# Fitting an antibody around a protease inhibitor's lysine

A lysine on an exposed loop is the landmark of this site on the Bowman-Birk type major trypsin inhibitor of Setaria italica. The binder is an antibody Fv with a heavy chain (HC) and a light chain (LC). All structures and binding effects here are computed, not measured.

Target: SGERPWKCCDLQTCTKSIPAFCRCRDLLEQCSDACKECGKVRDSDPPRYICQDVYRGIPAPMCHEHQ

Starting design: VH: QVQLVESGGGVVRPGRSLRLSCAASGFTVRFSEMNWVRQAPGKGLEWVAYILGSGDIKYYRDSVKGRFTISRDDSKNTLYLQMNSLRTEDTAVYYCARDTEGKFIGRAAFEAMGVWGLGTTVTVSS VL: DIVMTQSPLSLSVTPGEPASISCRSSQSLVNYFGLNALDWYLQKPGHSPQLLIYLASYRASGVPDRFSGSGSGTEYTLKISRVEAEDVGVYYCMQGNDDNITFGQGTKLEIK

Numbering runs sequentially along each chain. Binder residues carry HC or LC, and unprefixed residues are the target's. Each design is compared with the running best, and only improvements carry forward.

## Around Ile18 and Leu11

With HC p.Tyr59Met and LC p.Asn97Leu, would the starting binder hold on more firmly?

Result: Yes, more firmly in the prediction, and both edits stay. A previously uncertain placement becomes defined, with HC Met59 against Phe21. LC Leu97 pairs backbones with Ile18 and meets its hydrophobic side chain. Either edit could be responsible.

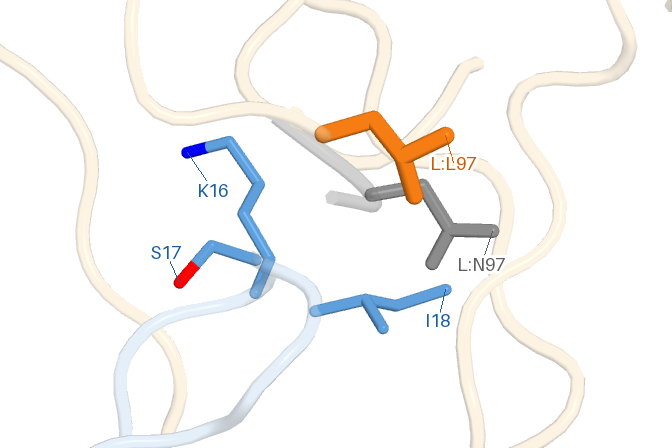
LC p.Asn97Leu appears with Lys16, Ser17 and Ile18 (old side chain gray, new orange, target blue). In every panel, a dashed line is a polar contact in that particular model; the text goes by what most predictions agree on, which may be fewer bonds.

If LC p.Leu97Thr goes in, is the complex more or less stable?

Result: Less stable, as modelled. The binder no longer has a reliable placement, suggesting that Ile18 needs a larger, greasier partner than threonine.

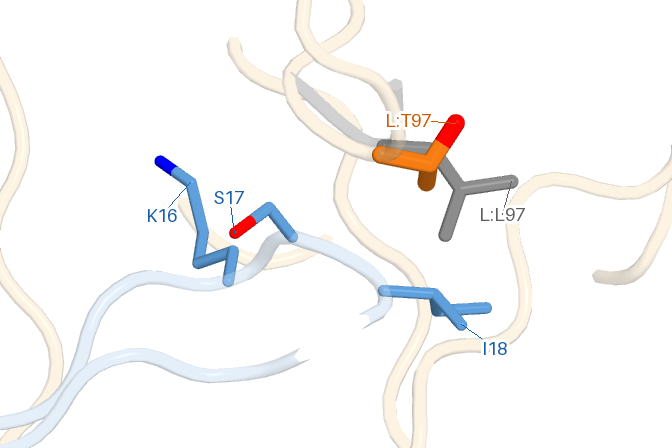
LC p.Leu97Thr is shown with Lys16, Ser17 and Ile18.

Does HC p.Phe104Leu leave binding intact?

Result: Yes, predicted binding is essentially untouched. The ring's contact with Leu11 disappears, perhaps offset by a new hydrogen bond from HC Arg107 to Ala60's backbone.

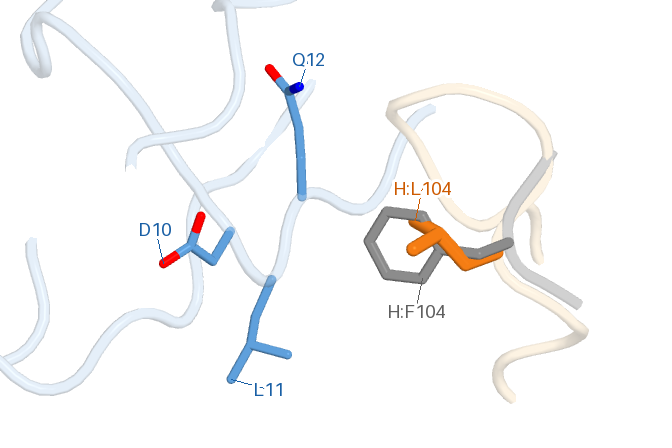
HC p.Phe104Leu appears with Asp10, Leu11 and Gln12.

Does LC p.Asp99His lose or gain affinity?

Result: It gains predicted affinity and is kept. Neither side chain consistently touches the target, and the contact changes elsewhere offer no clear explanation.

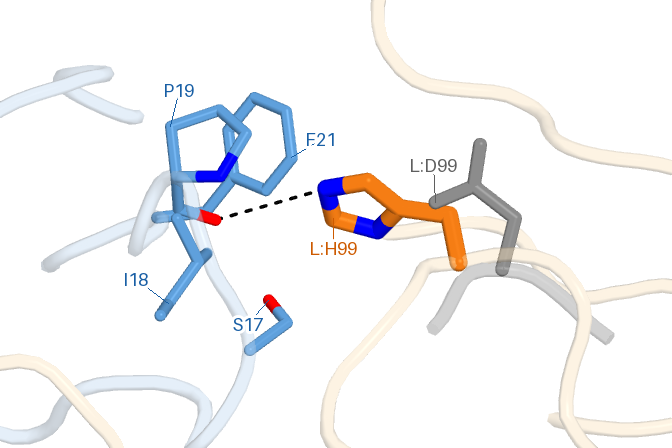
LC p.Asp99His appears with Ser17, Pro19 and Phe21.

## The heavy-chain loops and the Arg23 face

With HC p.Gly106Arg, does the binder become less sticky?

Result: Yes, less sticky in the model. The arginine finds no lasting partner, while HC Phe104 leaves Leu11 and HC Arg107 loses its hydrogen bond to Pro59, hinting at a disturbed loop.

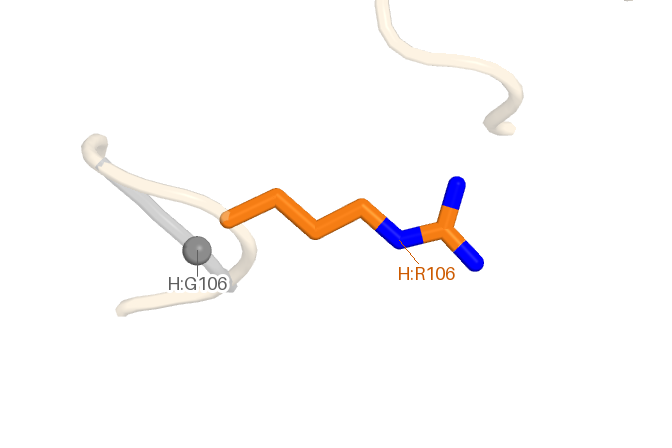
HC p.Gly106Arg has no target residue near enough to draw.

Do HC p.Ile57Gln and LC p.Gly96Ser weaken or strengthen binding?

Result: They weaken predicted binding. The glutamine still meets Phe21 and Val54, but its polar amide may suit that hydrophobic patch poorly. The serine, like glycine, only grazes Lys16 and Ser17. HC Asp56 also approaches Glu37, a possible repulsion.

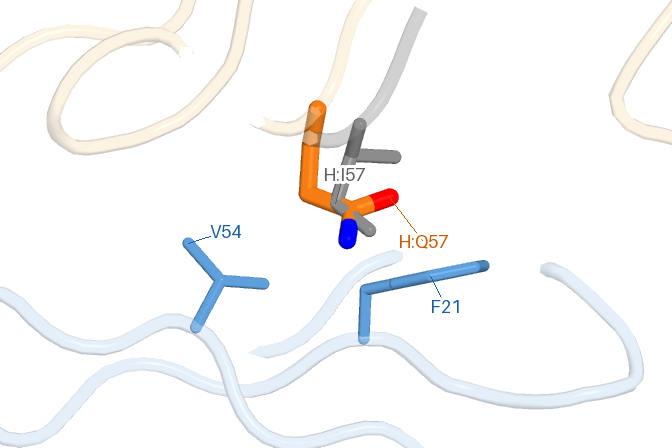
HC p.Ile57Gln is shown with Phe21 and Val54.

Would HC p.Phe31Asp with HC p.Arg107Gly give a firmer hold?

Result: No, the computed hold is about as firm. Both positions keep their backbone hydrogen bonds but shed packing, the first against Arg25, Ile50 and Gln52, the second against Ala60 and Pro61. New salt bridges from HC Glu33 and HC Glu101 to Arg23 may compensate.

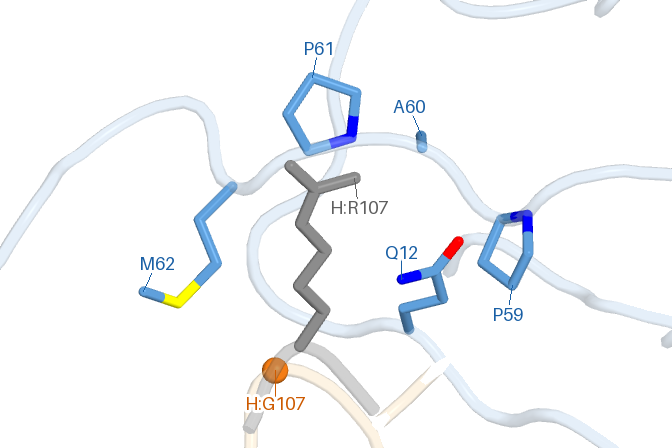
HC p.Arg107Gly appears with Gln12, Pro59, Ala60 and Pro61.

With HC p.Phe31Tyr, HC p.Gly53Phe and HC p.Ala109His, is the complex more or less stable?

Result: Far less stable, by prediction. Where glycine only brushed Val54, HC Phe53 presses on Arg23, Gln52 and Val54, apparently displacing HC Leu52 and HC Ile57. HC Tyr31 shifts its backbone bond from Arg23 to Arg25, and HC His109 adds contact with Thr13. Crowding is plausible, though blame cannot be assigned to one edit.

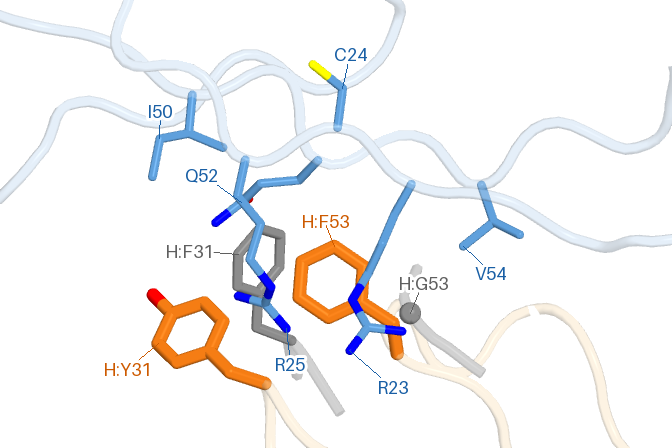
HC p.Phe31Tyr and HC p.Gly53Phe appear with Arg23, Arg25, Gln52 and Val54.

Does HC p.Phe31Tyr alone leave binding intact?

Result: Not quite, as it slightly impairs predicted binding. The more polar ring keeps Gln52 but stops packing against Arg25 and Ile50. This small cost suggests that the previous drop involves the other edits.

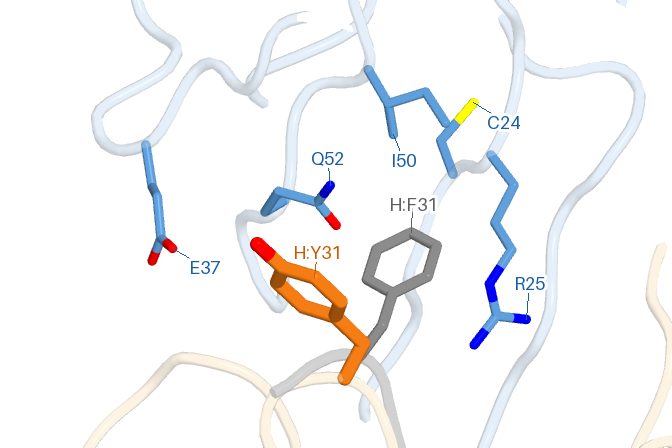
HC p.Phe31Tyr is shown with Arg25, Ile50 and Gln52.

Does combining HC p.Phe31Leu, HC p.Phe104Tyr and LC p.Gly96Asp lose or gain affinity?

Result: It loses predicted affinity. HC Leu31 trades Ile50 for packing against Arg23, HC Tyr104 keeps Leu11 but drops Gln12, and HC Glu101 loses its bonds to Thr13 and Arg25. A new salt bridge from LC Asp96 to Lys16 does not rescue the combination.

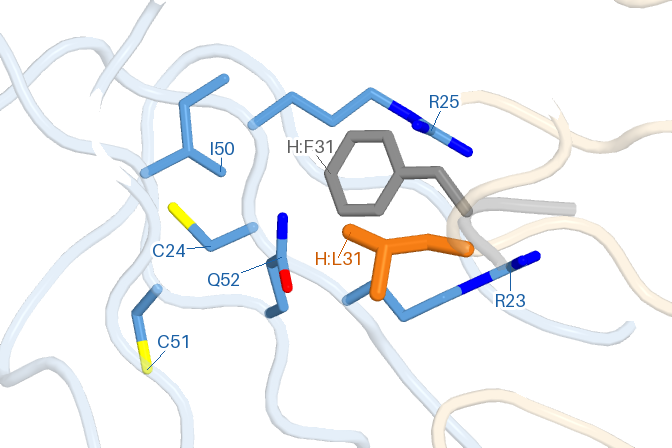
HC p.Phe31Leu appears with Arg23, Arg25, Ile50 and Gln52.

Does HC p.Leu52Ile make the binder less sticky?

Result: Yes, less sticky as computed. Leucine reaches Phe21, Arg23 and Val54, whereas isoleucine reaches only Phe21. Both are hydrophobic, so the position of the branch probably matters.

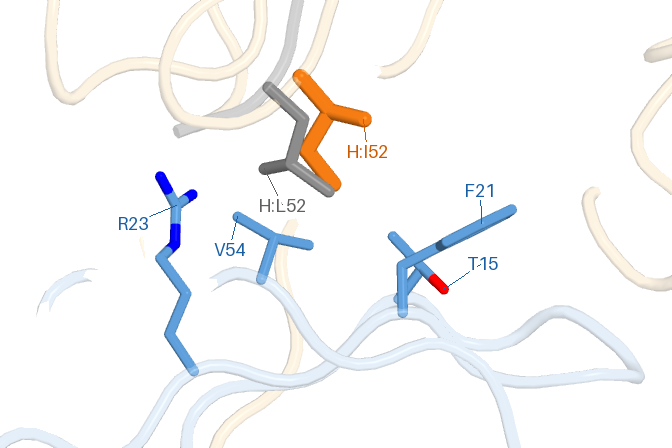
HC p.Leu52Ile is shown with Phe21, Arg23 and Val54.

## Along the Gln12 to Cys14 strand

Do HC p.Gly106Arg, HC p.Glu111Leu and LC p.Asn31Leu weaken or strengthen binding?

Result: They strengthen predicted binding, and all three stay. HC Leu111 gives up a salt bridge to Arg23 but gains packing and a backbone hydrogen bond with Cys14. LC Leu31 exchanges a bond to Lys16's backbone and contact with Ile18 for packing against Lys16 and Ser17. HC Arg106, unfavorable alone earlier, merely skims Met62, so it may be a passenger.

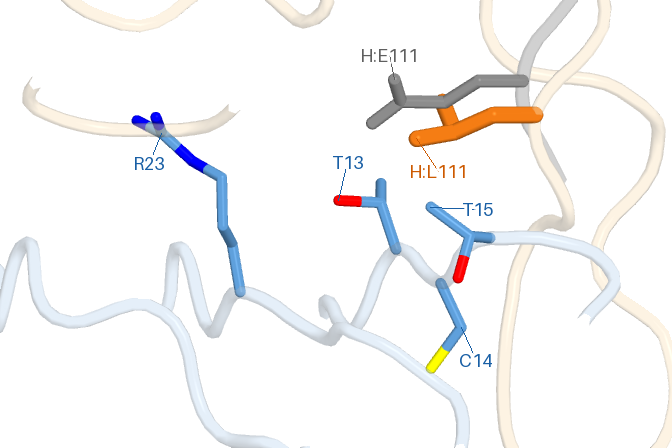
HC p.Glu111Leu appears with Thr13, Cys14 and Arg23.

Would HC p.Met59Tyr, HC p.Glu101Asp and LC p.Phe33Tyr tighten the hold?

Result: No, the modelled hold is about the same. HC Tyr59 touches Phe21, which the methionine has by now left. HC Asp101 keeps Thr13 and adds a salt bridge to Arg25, while LC Tyr33 eases off Pro59. These changes may cancel out.

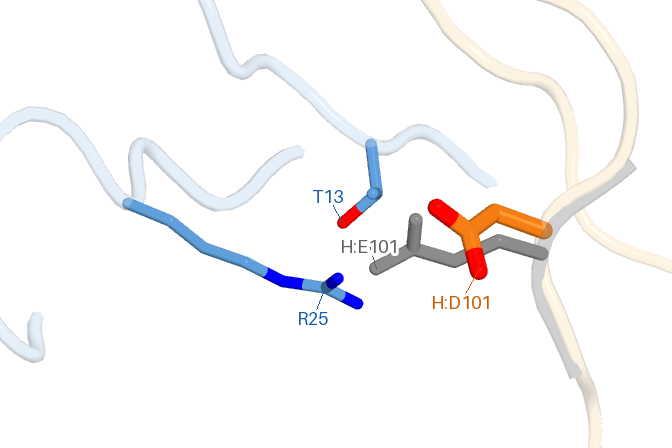
HC p.Glu101Asp is shown with Thr13 and Arg25.

If HC p.Ala109Thr and LC p.Gly96Tyr go in, is the complex more or less stable?

Result: Far less stable in the prediction, with no dependable placement. HC Ala109 had paired backbones with Gln12 and Cys14, and LC Gly96 lay beside Lys16 and Ser17. Either spot may lack room for more bulk.

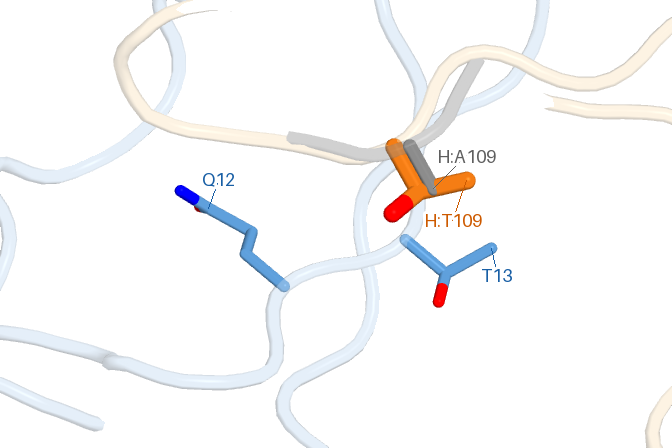
HC p.Ala109Thr appears with Gln12 and Thr13.

Does HC p.Ala108Thr leave binding intact?

Result: Yes, and it improves predicted binding, so it is kept. Threonine preserves alanine's packing against Gln12 and Cys14 while its hydroxyl adds a hydrogen bond to Gln12, a likely source of the gain. HC Arg107 also forms a salt bridge with Asp10.

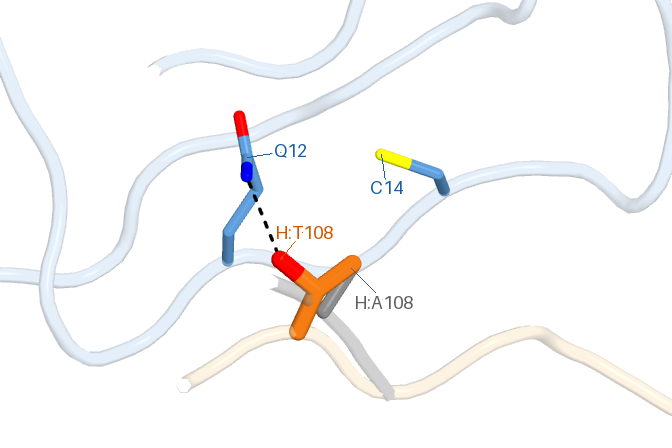
HC p.Ala108Thr is shown with Gln12 and Cys14.

Does HC p.Arg107Lys lose or gain affinity?

Result: Neither, by prediction. Lysine retains contact with Asp10 and Met62 and the backbone pairing with Gln12. Arginine's salt bridge and its bonds to the His64 and His66 backbones therefore look dispensable.

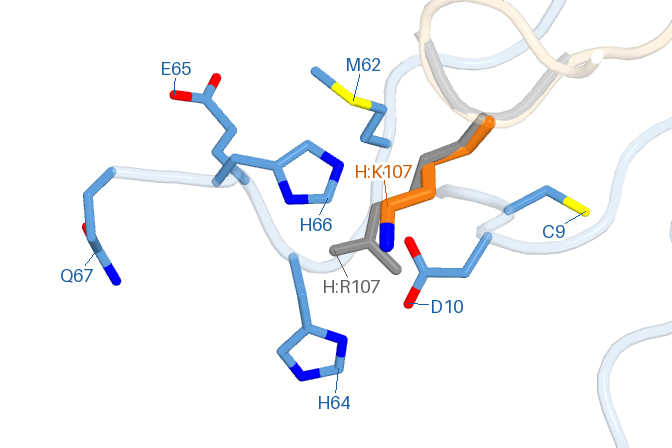
HC p.Arg107Lys appears with Asp10, Met62, His64 and His66.

## The light chain at Lys16 and Ser17

With LC p.Ala37Trp, does the binder become less sticky?

Result: Yes, far less sticky in the model. Alanine already touches Lys16. Tryptophan reaches Ser17 too, but seems to push LC Leu31 off both, and LC Tyr32 loses its hydrogen bond to Ala20.

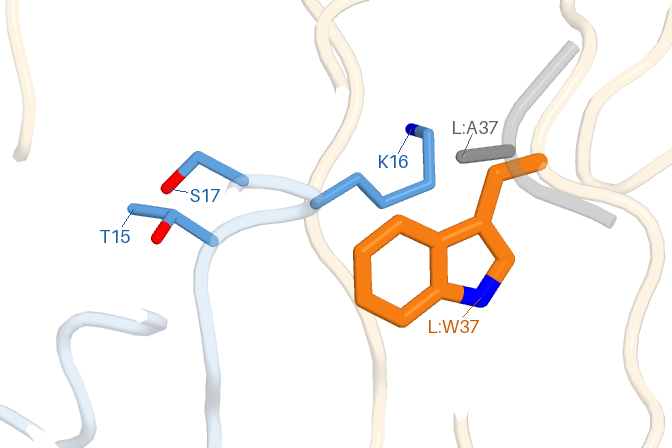
LC p.Ala37Trp is shown with Thr15, Lys16 and Ser17.

Does LC p.His99Asp weaken or strengthen binding?

Result: Neither, as predicted binding is steady. Aspartate keeps the Ser17 hydrogen bond and swaps contacts with Pro19 and Phe21 for a salt bridge to Arg56. Histidine stays, though its earlier advantage seems to depend on context.

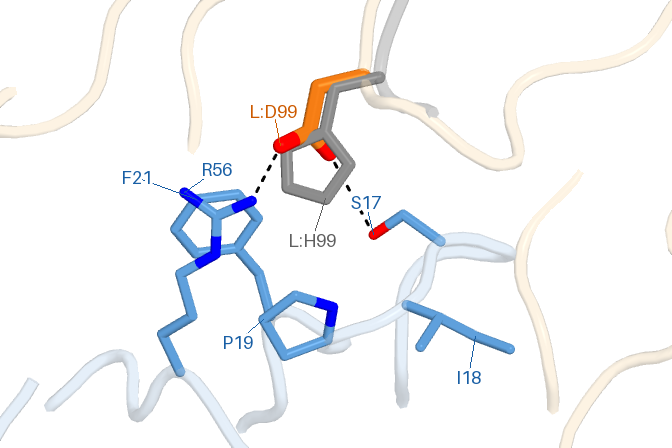
LC p.His99Asp appears with Ser17, Pro19, Phe21 and Arg56.

## The whole interface

The best design, predicted to bind far better than the start, carries p.Tyr59Met, p.Gly106Arg, p.Ala108Thr and p.Glu111Leu on HC, and p.Asn31Leu, p.Asn97Leu and p.Asp99His on LC.

Final design: VH: QVQLVESGGGVVRPGRSLRLSCAASGFTVRFSEMNWVRQAPGKGLEWVAYILGSGDIKMYRDSVKGRFTISRDDSKNTLYLQMNSLRTEDTAVYYCARDTEGKFIRRTAFLAMGVWGLGTTVTVSS VL: DIVMTQSPLSLSVTPGEPASISCRSSQSLVLYFGLNALDWYLQKPGHSPQLLIYLASYRASGVPDRFSGSGSGTEYTLKISRVEAEDVGVYYCMQGLDHNITFGQGTKLEIK

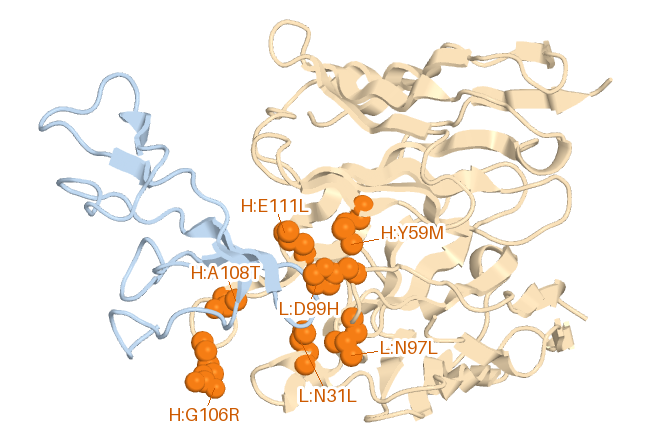
The final complex shows the target pale blue, the binder pale orange and the changed side chains as orange spheres.

The predictions favor a binder that pairs its backbone with the Gln12 to Cys14 strand through HC Arg107, HC Ala109 and HC Leu111, with a hydroxyl from HC Thr108 reaching Gln12. Lys16 meets the negative charge of LC Asp39 amid nonpolar side chains: HC Phe110, LC Leu31, LC Ala37 and LC Leu55. Hydrophobic patches favor well-shaped partners, namely LC Leu97 for Ile18, and HC Leu52 with HC Ile57 for Phe21 and Val54. HC Phe31 is slightly preferred to tyrosine, while HC position 107 tolerates change.

The predictions argue against bulk at LC position 37, threonine at LC position 97 and isoleucine at HC position 52. They also lean toward keeping HC Gly53, HC Ala109 and LC Gly96 small, although that evidence comes only from combined edits.